Biochemist: Which surface of the target does the nanobody cover? The target is a cyclophilin-like domain-containing protein from Alphaproteobacteria.

Target sequence: MWKSTLGAAAVALGLSGAAMAQEQISISSGWGDVTATLADNEAAEALLEMLPLTIDMRDHLRQEKTGYLPSDLPELARQRDFSTGTLGLWSSNHFVIYYSSGSVPAPGIIILGQVTGDVSIFDRPGNLTVELTRLE

Starting nanobody: QVQLQESGGGLVQPGGSLRLSCAASGSITKILENGWYRQAPGKQRELVAAIDDKGYTNYADSVKGRFTISRDNAKNTVYLQMNSLKPEDTAVYYCTADLEGDDPEYWGQGTQVTVSS

Predicted complex (target, then binder):
Amino acid sequence: MWKSTLGAAAVALGLSGAAMAQEQISISSGWGDVTATLADNEAAEALLEMLPLTIDMRDHLRQEKTGYLPSDLPELARQRDFSTGTLGLWSSNHFVIYYSSGSVPAPGIIILGQVTGDVSIFDRPGNLTVELTRLE
Amino acid sequence: QVQLQESGGGLVQPGGSLRLSCAASGSITKILENGWYRQAPGKQRELVAAIDDKGYTNYADSVKGRFTISRDNAKNTVYLQMNSLKPEDTAVYYCTADLEGDDPEYWGQGTQVTVSS
């Protein structure tokens, strides 16, 4: 048996890179829609499993829109720095869309993903309701 | 039904300091966030600093380390301590308040700050 020992290797190796790094979502609102790519981590995976999801969001500190998730996400390593388009998690259940760059105080945010469209549609005061849905 | 009144603006030499105050009055429920904005002639209005009801802050890069926003929840007053003032800080400064349960935010009429010799 020349042994399909590695007979599935090409299949397994060829497929291992395609799975999770490129999960995409739509963030739809009355102010417009954007696409985002989710990070490859347990918290982003847990968020994906909640979709579709509607979040009532408010403006916070003129740097982000923030709203509550229906349940907590898993705890992971946090960082303080964020950039324009970062999707973040403050605390255990505050979903955040950053439309500016900067740094938050300790303990920081978990990175959930990155907006790939025009995040500036959120760069204005006021509340809005967003809908998060899977893109495929 | 909510009014914001700024005070503390004026003329100051470069390197000097000013402290702006903004008192809210009227039918105040809970102020979730306060801000200071400024607008120089011929420029767009820009955020200077913001503070929420838990004390978290955001500062424009141009003022970090020189300006400090603070608030007194009991007095419904927000402050902006401005140190090491530069001519480019010359602007009309506006305060804002965002109240629980409603939008849009409230704005003051503005106070002039002039940094000049």

Structural biologist: It covers a strand and loop running from the target's R58 to Q63, with W90 and P105 nearby. All structures and binding effects here are computed, not measured. Numbering is sequential along each chain, with no antibody scheme. Each step is compared with the template, the best design so far.

Biochemist: The first step is N58Y in CDR2. The binder's N58 hydrogen-bonds to the backbone of target L61 and packs against that residue. True or false: variant and template are predicted to bind about equally?

Structural biologist: False, the variant is predicted to bind worse. It has no reliable placement on the target. A tyrosine ring probably cannot reproduce the short amide's backbone bond.

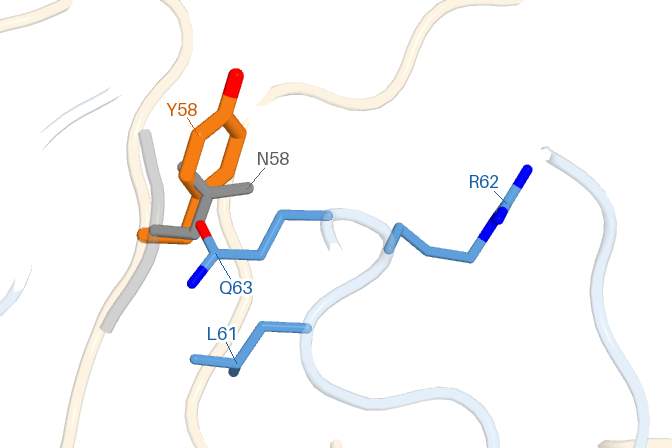
N58Y overlaid on the template's pose near target L61, R62 and Q63, with the old side chain gray, the new one orange and target residues blue. Throughout, dashed lines are the polar contacts of just the one model drawn; the discussion ignores those that don't recur across predictions.

Biochemist: Is E33M/D52I likely to hurt? The binder's E33, in CDR1, bonds to target L61's backbone and rests against H60 and L61, close to the like-charged D59. Its D52, in CDR2, hydrogen-bonds to and packs against target H60.

Structural biologist: Yes, it likely hurts, and the docking becomes uncertain. Both hydrophobic replacements give up hydrogen bonds, though either could be responsible.

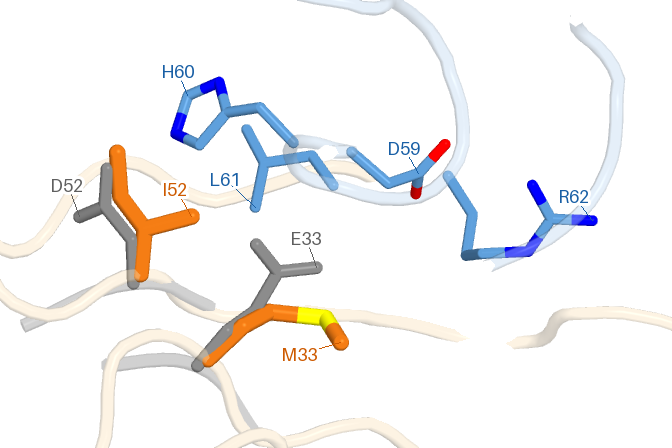
E33M/D52I overlaid on the template's pose, with target D59 through R62.

Biochemist: Verdict on D52R alone, replacing that partner of target H60?

Structural biologist: Detrimental, by prediction, with no dependable pose. A long, positive side chain may be a poor substitute for a short hydrogen-bond acceptor beside the histidine.

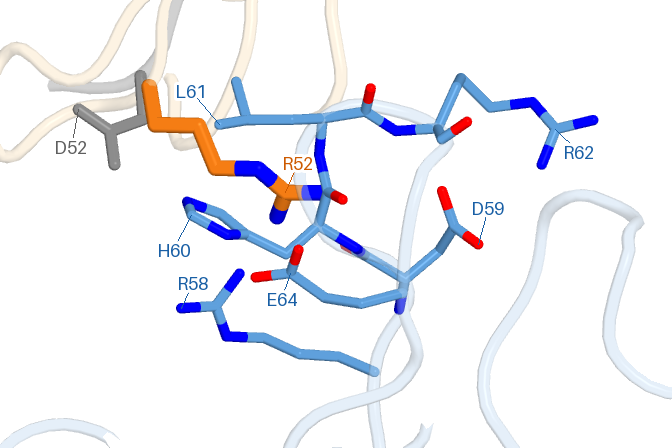
D52R overlaid on the template's pose, with target R58 through R62 and E64.

Biochemist: Does D98E/D103T, in CDR3, weaken binding? The binder's D98 has no steady contact, and its D103 only grazes target N127.

Structural biologist: No, it is predicted to strengthen binding, and this becomes the template. E98 brushes target R58, D59 and N127, while T103 still grazes N127. Such faint contacts don't explain the gain.

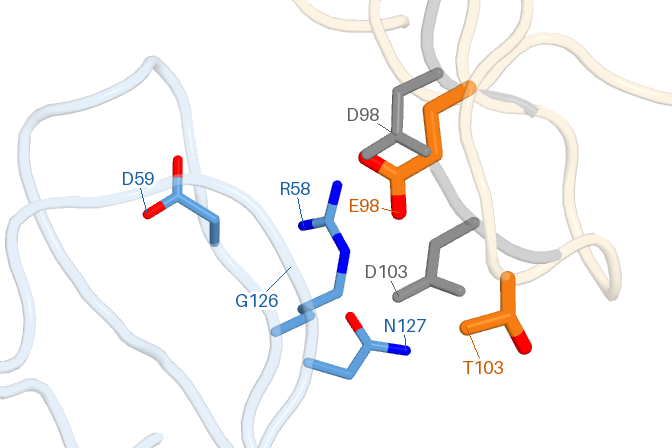
D98E/D103T beside target R58, D59, G126 and N127.

Biochemist: Rate N58L/E98Q/E105Q: helps, hurts or neutral? The binder's N58 holds target L61's backbone, E98 has those faint contacts, and E105 in CDR3 skims target P125.

Structural biologist: It hurts badly in the prediction, leaving no trustworthy pose. Leucine's side chain cannot hydrogen-bond, which makes it a suspect, but the binder also loses two charges.

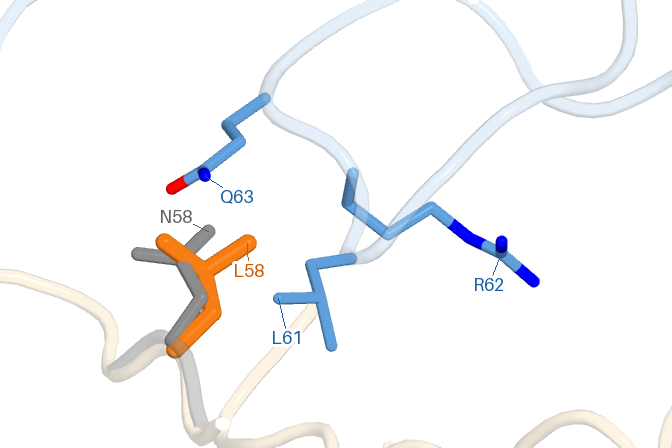
N58L overlaid on the template's pose, with target L61, R62 and Q63.

Biochemist: N58R/E98D changes the same backbone partner and shortens the binder's acid near target R58. My claim is that predicted binding stays about equal. True?

Structural biologist: False, it is predicted to be worse, and the nanobody sits differently. Its new arginine forms a salt bridge with target E64 and packs on W90. Its D98 pairs with target R58, and bonds to and leans on Y68. New salt bridges evidently don't guarantee a better complex.

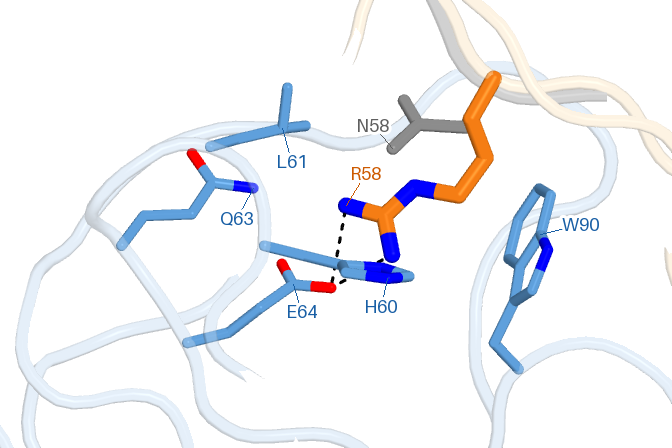
N58R with the old binder overlaid on the new pose, near target H60, L61, Q63, E64 and W90.

Biochemist: Would E33Q/N58S harm the interaction? Both binder residues bond to target L61's backbone, and in this template E33 also forms a salt bridge with target R58.

Structural biologist: Yes, severe harm is expected, and no clear pose emerges. Glutamine gives up the salt bridge, and serine may be too short to reach the backbone. Their effects can't be separated.

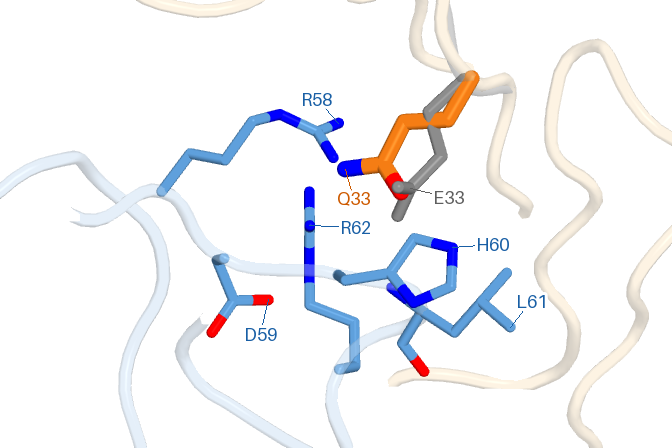
E33Q overlaid on the template's pose, with target R58 through R62.

Biochemist: Your verdict on L32I/N58R/E98S? The binder's L32, in CDR1, has no steady contact, N58 has its backbone bond, and E98 lightly touches the target.

Structural biologist: Strongly detrimental, as modelled. The placement is too uncertain to read contacts from. Both variants with arginine at binder position 58 have fared poorly so far, but neither tests it alone.

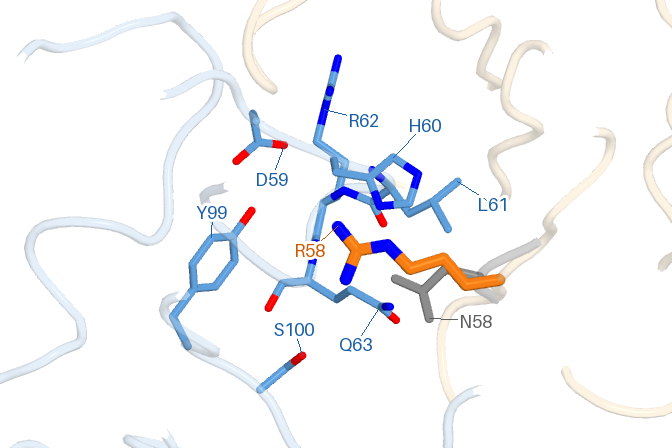
N58R overlaid on the template's pose, with target D59 through Q63, Y99 and S100.

Biochemist: Does A50M weaken binding? That CDR2 alanine packs against target L61.

Structural biologist: Yes, greatly, according to the prediction, and the binder finds no convincing position. With this template's surrounding side chains, methionine may lack room.

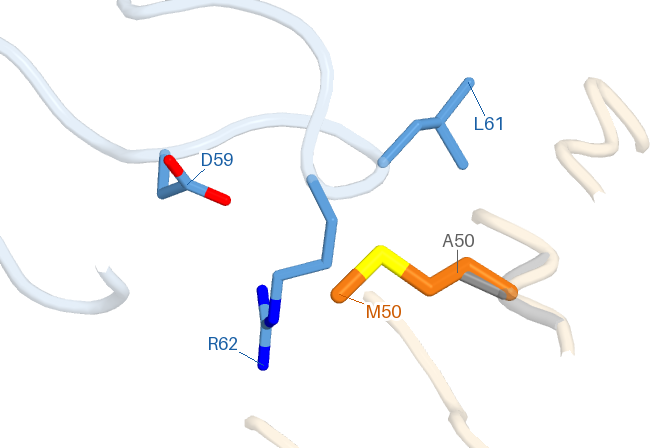
A50M overlaid on the template's pose, with target D59, L61 and R62.

Biochemist: How do you rate N58L by itself, again replacing the partner of target L61's backbone?

Structural biologist: It hurts, with a large predicted loss and no settled pose. Leucine alone could therefore account for the earlier N58L/E98Q/E105Q result. It is about asparagine's size, which points to the missing polar group.

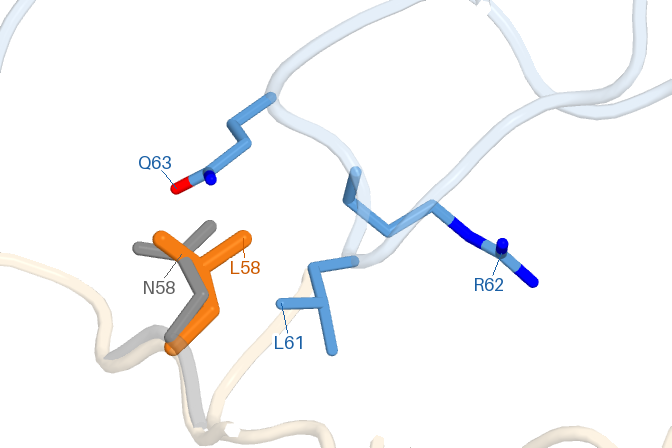
N58L alone overlaid on the template's pose, with target L61, R62 and Q63.

Biochemist: True or false: I51V/D52Y/N58R leaves predicted binding about equal? In the binder's CDR2, I51 grazes target L61, D52 bonds to H60, and N58 bonds to L61's backbone.

Structural biologist: False, it is predicted to be far worse, with unreliable docking. Putting bulky residues at both hydrogen-bonding positions may be too disruptive.

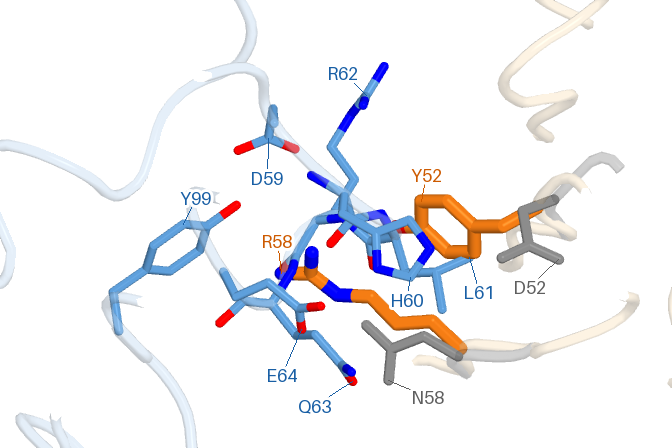
N58R and D52Y overlaid on the template's pose, with target D59 through E64 and Y99.

Biochemist: Is E33D/E105F likely to damage the interaction? The binder's E33 pairs with target R58, bonds to L61's backbone and packs on H60 and L61, near D59. Its E105 hardly reaches target P125.

Structural biologist: No, it should actually help, and it is the new template. D33 keeps the salt bridge and backbone bond, loses the packing and is no longer close to target D59. F105 packs on target P125, as aromatic rings often do with proline. The binder's L32 now rests on target R58, although E98 comes near D59. Less repulsion at position 33 or the new packing could explain the gain.

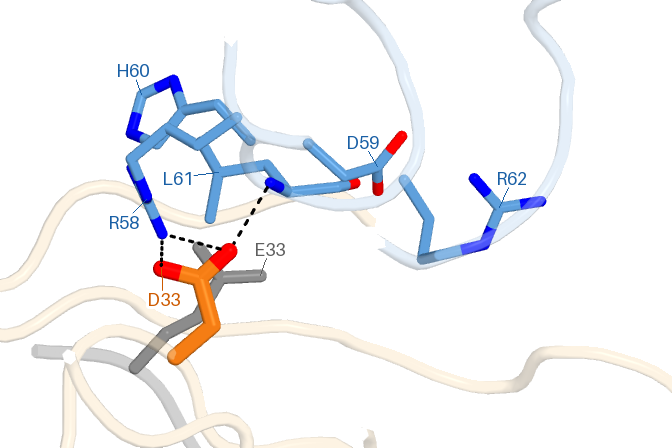
E33D beside target R58 through R62.

Biochemist: Verdict on A50M/K54L/N58R, all in CDR2? The binder's A50 lies against target L61, K54 has no steady contact, and N58 bonds to L61's backbone.

Structural biologist: Beneficial, by prediction, so it is carried forward. M50 packs on target L61 and R62. The binder's R58 bonds to the backbones of both and lies along Q63, while L54 makes no steady contact. The binder's D33 gains packing on L61, and its framework Y37 loses a hydrogen bond to target R62.

A50M and N58R both appeared in poorer variants earlier. They may need each other, L54 or the updated template, and this step cannot say which.

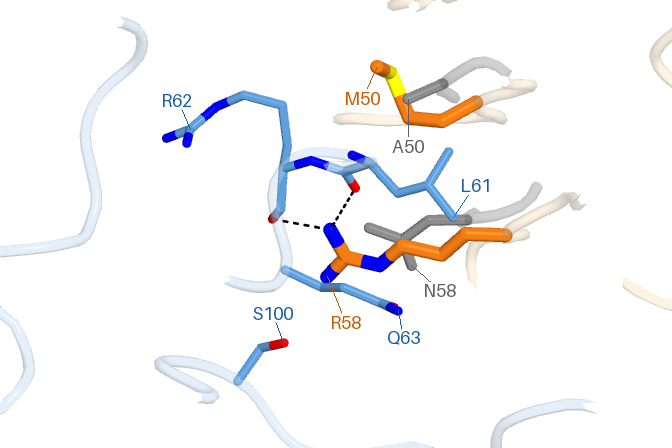
N58R and A50M beside target L61, R62, Q63 and S100.

Biochemist: Does L32I/Y56E weaken binding? The binder's L32 packs on target R58, and its CDR2 residue Y56 on target W90 and P105.

Structural biologist: Yes, the predicted drop is large. I32 only skims target R58 and D59, and E56 only skims H60, L61 and P105. The binder's D52 gains packing on H60, but D33 nears the like-charged D59. Lost hydrophobic packing at either mutated position is a plausible cause.

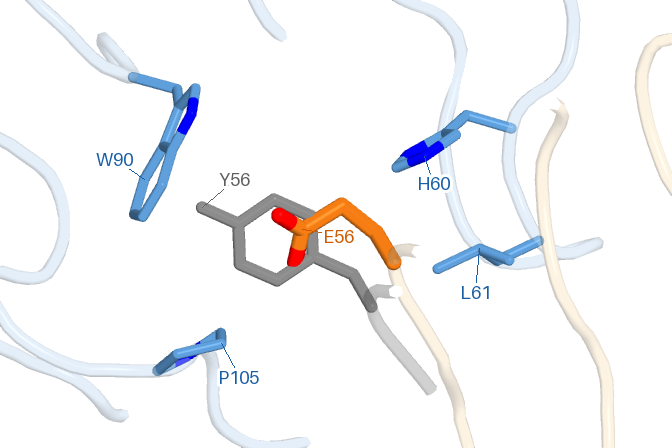
Y56E beside target H60, L61, W90 and P105.

Biochemist: Rate E98D alone. The binder's E98 sits close to target D59, acid beside acid.

Structural biologist: It is predicted to help, and becomes the template. D98 is still near D59, so the contacts offer no clear reason. This restores the starting residue, suggesting that the gain from D98E/D103T came from T103 or depended on that earlier background.

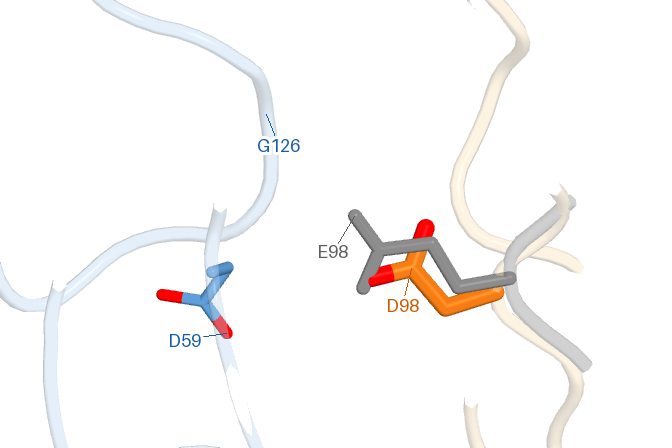
E98D beside target D59 and G126.

Biochemist: Now R58L in the binder, where the arginine bonds to the backbones of target L61 and R62 and packs on Q63. Predicted binding stays about equal: true or false?

Structural biologist: False, it is predicted to be much worse, with no credible pose. Leucine fares poorly in place of both asparagine and arginine, probably because the target's backbone needs a polar partner here.

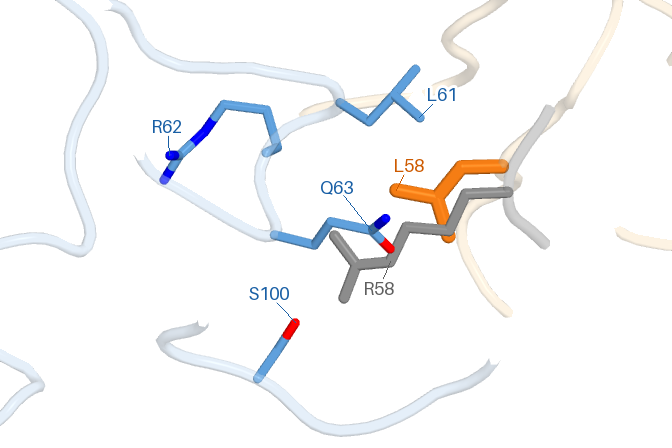
Binder R58L overlaid on the template's pose, with target L61, R62, Q63 and S100.

Biochemist: Should I expect M50A/D52S to hurt? The binder's M50 covers target L61 and R62, and D52 bonds to and packs on H60.

Structural biologist: Yes, it likely does, so the template stays. S52 keeps both interactions with H60, but A50 reaches only L61. The binder's D33 loses its L61 packing and approaches target D59. Its D53 gains a salt bridge to target R58 and Y56 meets H60, apparently without compensating. Losing methionine's packing may be the cost, though serine could contribute.

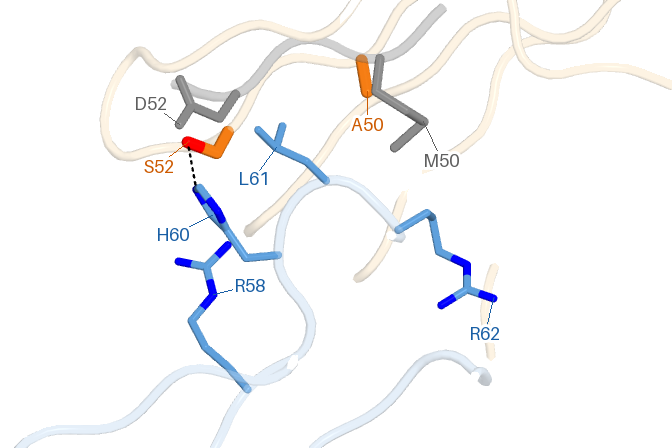
D52S and M50A beside target R58, H60, L61 and R62.

Biochemist: Which design comes out best overall?

Structural biologist: The template reached with E98D, which carries E33D/A50M/K54L/N58R/D103T/E105F relative to the start. It is predicted to bind far better than the starting nanobody, and its modelled interface is confident.

Final nanobody: QVQLQESGGGLVQPGGSLRLSCAASGSITKILDNGWYRQAPGKQRELVAMIDDLGYTRYADSVKGRFTISRDNAKNTVYLQMNSLKPEDTAVYYCTADLEGDTPFYWGQGTQVTVSS

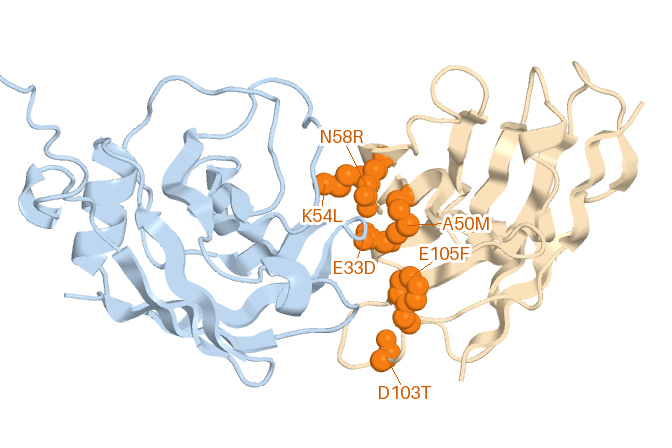
The final complex, with the target pale blue, the binder pale orange and side chains that differ from the start as orange spheres.

Biochemist: So what does this target want from a binder?

Structural biologist: The predictions favor polar partners for its H60 to R62 stretch. That means a short acid at binder position 33 for L61's backbone, aspartate at 52 for H60, and a hydrogen-bond donor at 58. Arginine there bonds to the backbones of both L61 and R62, but it appears in an improvement only alongside M50 and L54.

Around these bonds they favor hydrophobic packing: binder L32 on target R58, M50 on L61 and R62, Y56 on target P105, and F105 on R62 and P125. Most of these come from grouped mutations, so their individual worth is uncertain. In the final background, aspartate is preferred over glutamate at binder position 98.

They argue against leucine or tyrosine at binder position 58, arginine and probably other bulky residues at 52, and trading away the packing at 32 and 56 together. They also caution against judging a mutation in a single background, since methionine at 50 is predicted to be very harmful alone in an earlier template yet belongs to the best design.